The target is a CS domain-containing protein from Pteriomorphia: MGDEAAKNIVEPAYLCDEKKKDGYVHVIVSAKGLKTSRSLKGMKIIRKAENAVVNSTFDERSMEVTITGLDKGSLKGKCYQLKIKKLPHDIVKDKSYMEVEDDRVVLYLNKKEKESWYPELESGLETEEDEGETENP

The starting binder is an antibody Fv: VH: QVQLQESGAGLVKPSETLSLTCGVAGGSIIGYIWSWIRQPPGKGLEWIGEILYEGEALYNPSLKSRVTISVDTSKSQFSLKLSSVTAADTAVYYCARGKLIDGIIKGFDYWGQGTLVTVSS VL: DIQMTQSPSILSASVGDRVTITCRASQSISSSLAWYQQKPGKAPTLVIYDASTLQSGVPSRFSGTESGTEFTLTISSLQPDDFATYYCQQVYDDLLTFGQGTKLEIK

The predicted pose of the binder on its target:
């Protein structure tokens, strides 16, 4: 639980593109100070966050990522949250995922329809939404 | 407790293939990353490459066109082949295990004793 | 490629001295840095991982620190067993690279 972290939640800067993986929109979330290491997971080497807990949630038309700094390290006392309650288009939640890198988190949104999100990528992903007060408990 | 032992021919002719095997005793080969490192006489260490216990390898780009690392989990062994050798490939060859803490790679905590391979006519 | 540059190449010191060996990375590697000790005719042995964490069984006179891309190995009171060659290694990138080594010799 992050009572104090929840009180000090900051929305991070982010960028979007469709250039890394076919069929995906990429949400590139800034997290300056995020440190990662090479990690063995199953039969692959991936990057794993060292100084923060990074969680993501995907639904058919929404996403959320939180980056919560550990008690030690460069992100101590930091909590970042990006919540997009209504994406411009549908995604396939079970094929959407996130990866971590130094200083950033990349969310891979699997597009339900092949159509490009180009106009929305330049103006931002957030569509009109419930804000702050309507957040689920 | 884990012990690594290199084996193979100590003399290889130019243009032929250097072939070494690392036996792993006292521990599991599964769940780890295994590496080959070499050291020319009187010189520093050079990482050759690594292999996951089930076959995906990464190689030093300077050697990638000539190197193959493979693993045989049933024999608890992994191997190195370096083709088209020259005198520049004369070195002590070490096998090593990647140190893991929570899956995170920290360096090499177990090394074989090393084996000298000389490339000479 | 991440280049690791050690200094000095050779360090002469006496038993009891405090010695420091430096390793500089060509880019940020976080704390993904290991130090090894190698005696002649022997395999390297891990001394420090995560830039500052002592490997089990290593004497407490060894320590590591980091500042940005600069990493140091310090031996607080040099013992006869410590004369060896020391290597740093980054394990941040998929291409693992070693420093060129520092030979610590008896003065």
């Amino acid at each position: 639980m992050g009572d104090e972290a929840a009180k000090n939640i900051v929305e991070p800067a982010y960028l979007c593109d469709e250039k890394k993986k076919d069929g995906y929109v990429h949400v590139i979330v800034s997290a300056k100070g995020l440190k990662t290491s090479r990690s063995l997971k199953g039969m692959k080497i991936i990057r794993k966050a060292e100084n923060a807990v990074v969680n993501s949630t995907f639904d058919e038309r929404s996403m959320e990522v939180t980056i919560t700094g550990l008690d030690k390290g460069s992100l101590k006392g930091k909590c970042y949250q990006l919540k997009i309650k209504k994406l411009p288009h549908d995604i396939v939640k079970d094929k959407s995922y996130m990866e971590v890198e130094d200083d950033r988190v990349v969310l891979y949104l699997n597009k339900k329809e092949k159509e490009s999100w180009y106009p929305e990528l330049e103006s931002g992903l957030e569509t009109e939404e419930d804000e702050g007060e309507t957040e689920n408990p | 407790q884990v012990q690594l032992q290199e084996s193979g021919a100590g003399l290889v002719k130019p243009s032929e293939t250097l072939s070494l095997t690392c036996g792993v005793a006292g521990g599991s080969i599964i769940g780890y990353i295994w590496s080959w490192i070499r050291q020319p006489p009187g010189k520093g260490l050079e990482w050759i490459g690594e292999i996951l216990y089930e076959g995906e390898a990464l190689y030093n780009p300077s050697l990638k066109s000539r190197v193959t690392i493979s693993v045989d989990t049933s024999k608890s062994q992994f191997s190195l082949k370096l083709s088209s050798v020259t005198a520049a490939d004369t070195a002590v060859y070490y096998c090593a295990r990647g140190k893991l803490i929570d899956g995170i790679i920290k360096g090499f905590d177990y090394w074989g004793q090393g084996t000298l391979v000389t490339v000479s006519s | 490629d991440i280049q690791m540059t050690q200094s000095p190449s050779i360090l002469s010191a006496s038993v009891g001295d405090r010695v420091t060996i430096t390793c500089r990375a060509s880019q940020s590697i976080s704390s993904s840095l290991a130090w090894y000790q190698q005696k002649p005719g022997k395999a390297p042995t891990l001394v420090i991982y995560d830039a500052s964490t002592l490997q089990s069984g290593v004497p407490s006179r060894f320590s590591g620190t980091e500042s940005g891309t600069e990493f140091t190995l310090t031996i607080s009171s040099l013992q006869p067993d410590d004369f060896a060659t020391y290597y740093c290694q980054q394990v941040y990138d998929d291409l693992l690279t070693f420093g060129q080594g520092t030979k610590l010799e008896i003065k």

The site spans target strand residues K35 to L40, K44, I45, R47 and K48, plus loop residues G42, M43, E50 and D102. Binder residues carry H: or L: for the heavy or light chain, and target residues have no prefix. Numbering is sequential along each chain, not an antibody scheme. All structures and outcomes here are model predictions, and experiments might show something different.

## Design 1: H:Y32

H:Y32→I replaces a CDR-H1 tyrosine that only grazes L40. Predicted binding is unchanged, and the starting sequence remains the working design. Isoleucine is just as peripheral, which suggests that the ring contributes little to the interface.

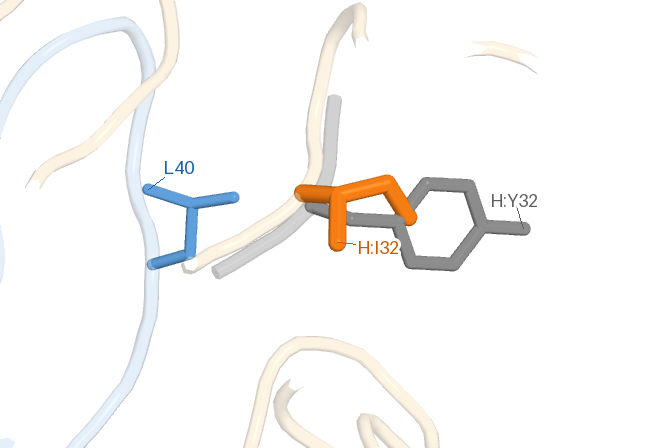
H:Y32→I beside target L40, with the old side chain gray, the new one orange and the target blue. The close-ups each come from a single predicted structure, whose polar contacts are dashed; only those that persist from model to model count as bonds in the text.

## Design 2: CDR-H3 and CDR-L3

This design combines H:L100→I, H:G103→L, L:Y92→Q and L:D94→F. H:L100 rests on L40, and the H:G103 backbone hydrogen-bonds to S39 and L40. L:Y92 packs and hydrogen-bonds with R47 and D102, while L:D94 forms a salt bridge with R38.

The combination ranks lower and is dropped. It yields no reliable bound structure. Losing the ring or the salt bridge could matter, but no single mutation can be blamed.

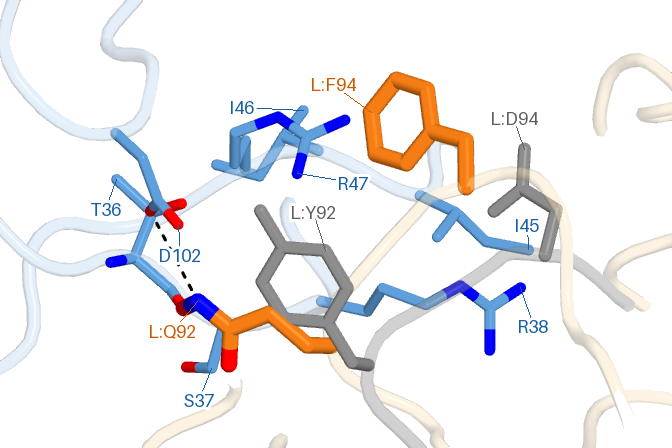
L:Y92→Q and L:D94→F, with target residues including R38, R47 and D102.

## Design 3: H:E50

H:E50→R reverses the charge of a CDR-H2 residue salt-bridged to R38. Predicted binding is greatly reduced, so glutamate stays. The variant cannot be placed with confidence, probably because an attraction to R38 becomes repulsion from a longer, positive side chain.

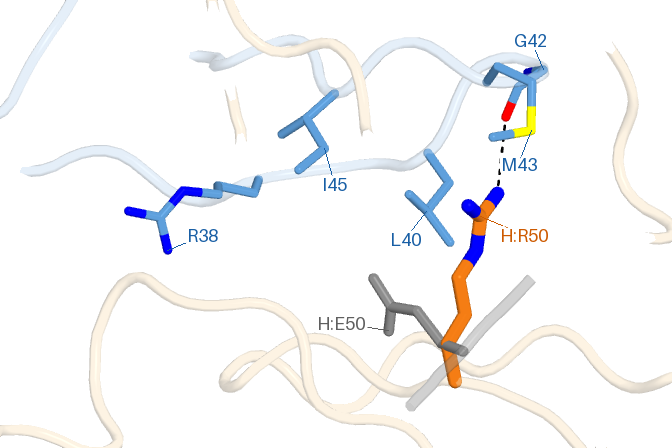
H:E50→R near target R38, L40 and I45.

## Design 4: H:G103 and H:I104

H:G103→W and H:I104→K alter CDR-H3, where the glycine backbone bonds to S39 and L40 and the isoleucine lies against K48. The pair comes out far behind in the prediction and is discarded. No dependable pose emerges. Tryptophan may crowd the backbone pairing, and lysine may be repelled by K48.

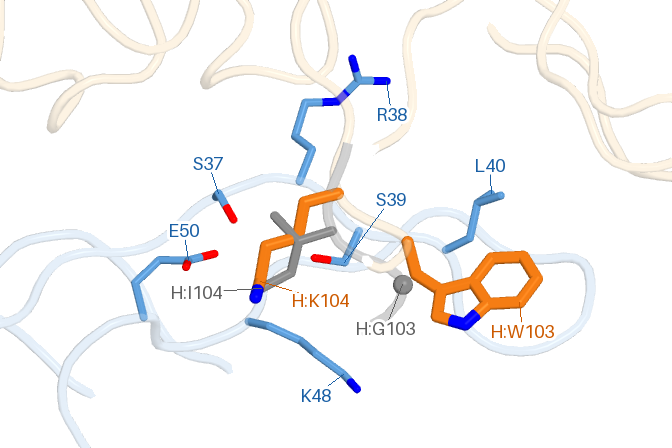
H:G103→W and H:I104→K near target S39, L40, K48 and E50.

## Design 5: H:I104 and L:D93

H:I104→V shortens the side chain on K48, and L:D93→S replaces a CDR-L3 aspartate that merely brushes R38. Predicted binding is improved, and both mutations enter the working design.

Valine still packs against K48, and the L:S93 backbone now hydrogen-bonds to R38. Since that bond uses the main chain, the loop may simply sit more favorably. The contributions of the two mutations are not separated.

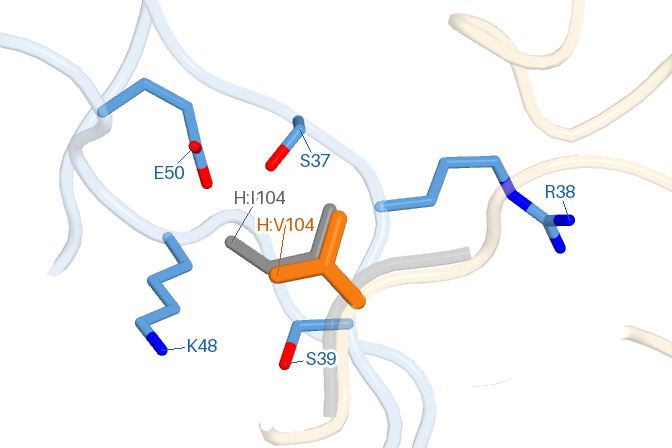
H:I104→V among target S37, R38, S39, K48 and E50.

## Design 6: L:S30

L:S30→N changes a CDR-L1 serine that hydrogen-bonds to target D102. The mutation is predicted to be helpful and is carried forward.

Asparagine keeps the D102 bond, packs against K35 and hydrogen-bonds to the T36 backbone. Elsewhere, H:I105 gains packing with S39. The longer amide probably bridges polar groups that serine cannot reach together.

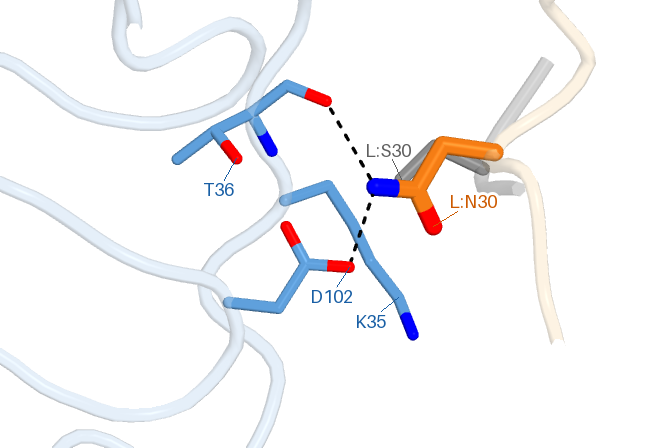
L:S30→N with target K35, T36 and D102.

## Design 7: CDR-H3, CDR-L1 and CDR-L3

The mutations are H:V104→N, H:I105→Y, L:N30→W and L:S93→W. In the working design, H:V104 now only skims S37 to S39, K48 and E50. H:I105 pairs backbones with R38 and packs against R38 and S39. L:N30 engages K35, T36 and D102, and the L:S93 backbone bonds to R38.

This design ranks far lower and is set aside. It has no trustworthy pose, though the added aromatic bulk plausibly obstructs the close approach to the strand.

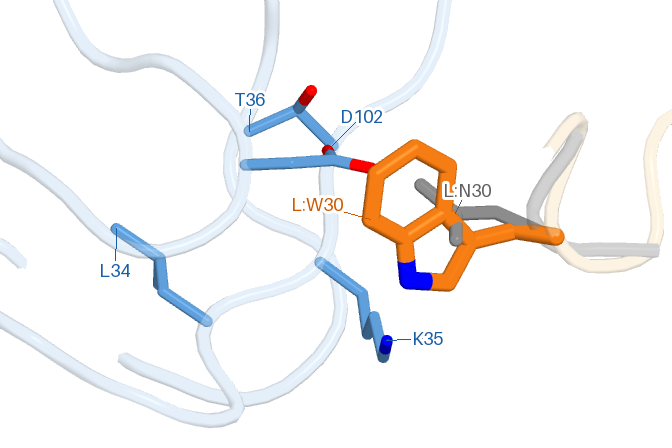
L:N30→W laid onto the earlier design's pose, near target K35, T36 and D102.

## Design 8: L:Y92 and L:D94

L:Y92→E replaces the ring lying against R47 and D102, and L:D94→W replaces a salt-bridge partner of R38. Together they are predicted to be very harmful, and neither is kept.

The binding geometry becomes uncertain. Glutamate may repel D102, and tryptophan cannot balance the charge of R38. Design 2 changes both positions too, so neither is tested alone.

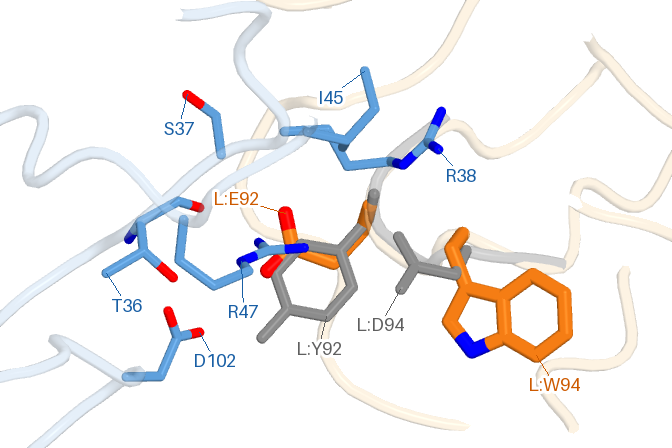
L:Y92→E and L:D94→W overlaid on the earlier design's pose, near target R38, R47 and D102.

## Design 9: H:L52

H:L52→T puts a smaller, more polar residue where leucine contacts L40, M43, K44 and I45. The mutation is predicted to be harmless but brings no gain, so leucine stays.

Threonine retains only L40 and I45, while H:E50 gains packing with I45 and H:E56 with K44. These neighbors may make up for the lost contact.

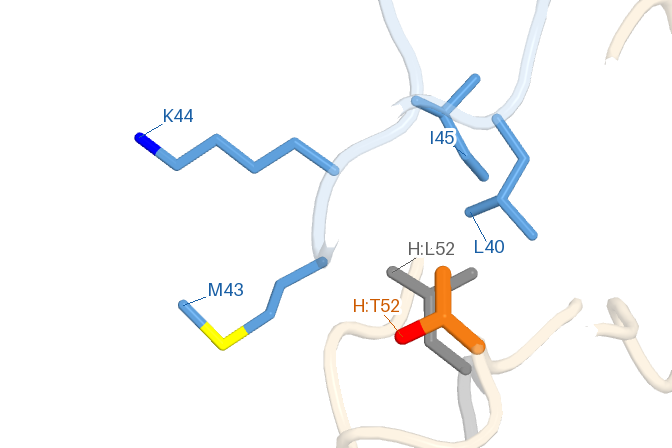
H:L52→T against target L40, M43, K44 and I45.

## Design 10: H:G31

H:G31→E adds an acid at a CDR-H1 position in marginal contact with L40. It comes out level in the prediction and is not adopted. Glutamate likewise hardly reaches L40 and finds no charged partner, which probably explains the lack of effect.

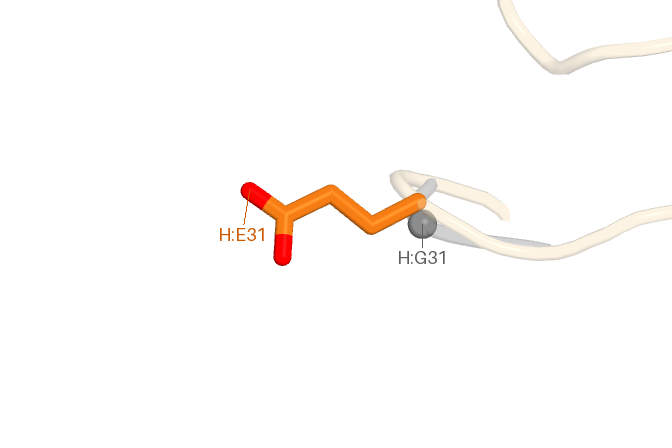
H:G31→E, with no target residue close enough to draw.

## Design 11: L:N30 and L:S93

L:N30→G removes the side chain that meets K35, T36 and D102. L:S93→D restores aspartate where the serine backbone bonds to R38. Predicted binding is reduced, and the working design stands.

Glycine makes no stable target contact, and aspartate only brushes R38. Packing is also lost between H:I105 and S39 and between L:Y92 and R47. Given design 6, the missing amide is a likely cause, though aspartate may contribute.

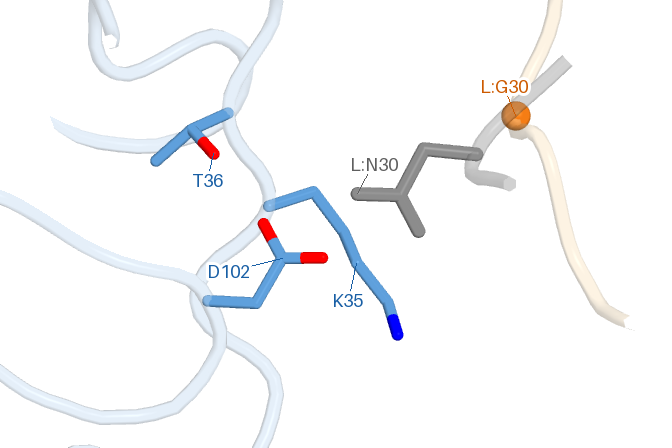
L:N30→G beside target K35, T36 and D102.

## Design 12: Packing residues in both chains

This design makes H:I33→E, H:L52→F, L:Y92→W and L:L96→I. H:I33 and H:L52 both cover L40 and I45, with H:L52 also reaching M43 and K44. L:Y92 engages R47 and D102, and L:L96 leans on R38.

The set comes out far behind in the prediction and is dropped, with no credible pose to inspect. A charge against L40 and I45 is one plausible cause, and crowding by the larger rings is another.

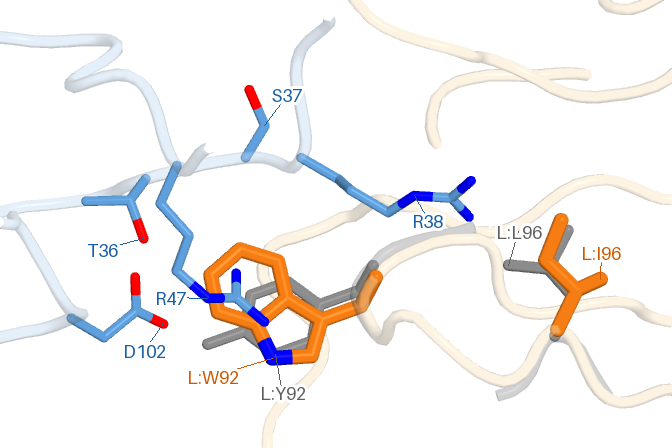
L:Y92→W and L:L96→I, with target residues including R38, R47 and D102.

## Design 13: CDR-H2 and L:S32

H:E54→A, H:E56→I and H:L58→N accompany L:S32→N. H:E54 packs against M43. The others make only glancing contact: H:E56 with M43, H:L58 with R38 and L:S32 with S37. The result ranks higher and becomes the working design.

L:N32 hydrogen-bonds to S37, and H:A54 still packs against M43. H:I56 stays at the fringe of M43 and H:N58 at the fringe of R38 and I45, while L:L96 loses its R38 packing. The new bond may explain the gain, as may removing acids near the nonpolar M43, but no mutation is isolated.

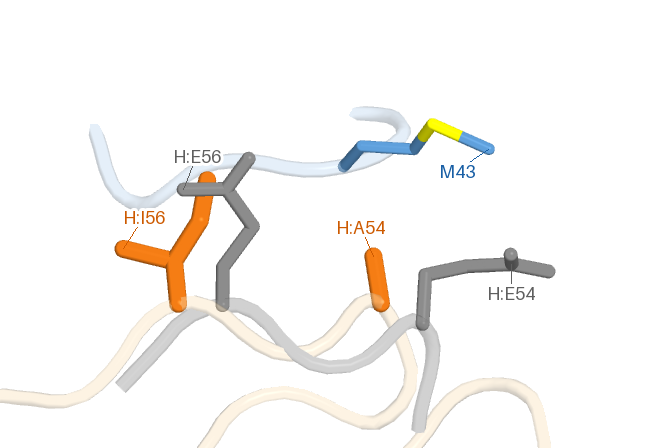
H:E54→A and H:E56→I beside target M43.

## Design 14: L:S93 and L:L96

L:S93→D changes a residue whose backbone bonds to R38, and L:L96→P changes one that now scarcely touches R38. Predicted binding is unchanged, and neither mutation is retained.

Aspartate keeps the backbone bond this time, so that bond does not appear to require serine. Proline has no persistent target contact, and H:I105 loses its packing with I45.

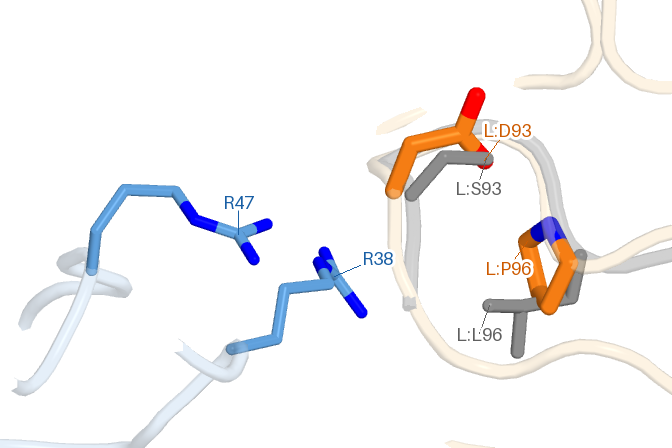
L:S93→D and L:L96→P near target R38 and R47.

## The resulting binder

Design 13 is the best overall and comes out far ahead of the start in the prediction. It carries H:E54→A, H:E56→I, H:L58→N, H:I104→V, L:S30→N, L:S32→N and L:D93→S.

Its sequence is: VH: QVQLQESGAGLVKPSETLSLTCGVAGGSIIGYIWSWIRQPPGKGLEWIGEILYAGIANYNPSLKSRVTISVDTSKSQFSLKLSSVTAADTAVYYCARGKLIDGVIKGFDYWGQGTLVTVSS VL: DIQMTQSPSILSASVGDRVTITCRASQSINSNLAWYQQKPGKAPTLVIYDASTLQSGVPSRFSGTESGTEFTLTISSLQPDDFATYYCQQVYSDLLTFGQGTKLEIK

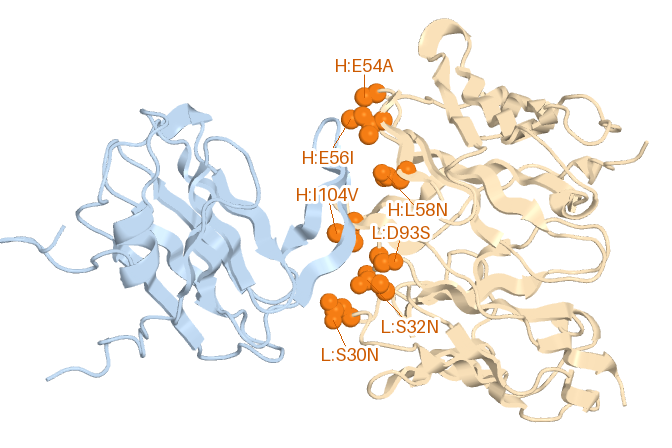
The final complex, with the target pale blue, the binder pale orange and side chains that differ from the start as orange spheres.

## What this target wants

The final interface is confidently modelled, with R38 at its heart. The predictions favor acids at H:E50 and L:D94 to pair with it, and the evidence is clearest for H:E50. The backbones of H:G103 and H:I105 pair with L40 and R38, and the favored designs keep glycine at H:103 and aliphatic residues at H:104 and H:105.

Nonpolar H:I33, H:L52 and H:L100 cover the patch around L40 and I45, although threonine is tolerated at H:52. On the light chain, the predictions favor keeping L:Y92 against R47 and D102, with polar amides facing K35 to S37. L:N30 is the only gain traced to a single mutation, while L:N32 is supported as part of a group.

The mutations tried at peripheral H:G31 and H:Y32 make no predicted difference. The predictions argue against a positive charge at H:50. Less specifically, they disfavor combinations that put charge on the nonpolar patch, strip the L:N30 side chain, replace both L:Y92 and L:D94, or add bulky aromatics where the binder lies close to the K35 to L40 strand.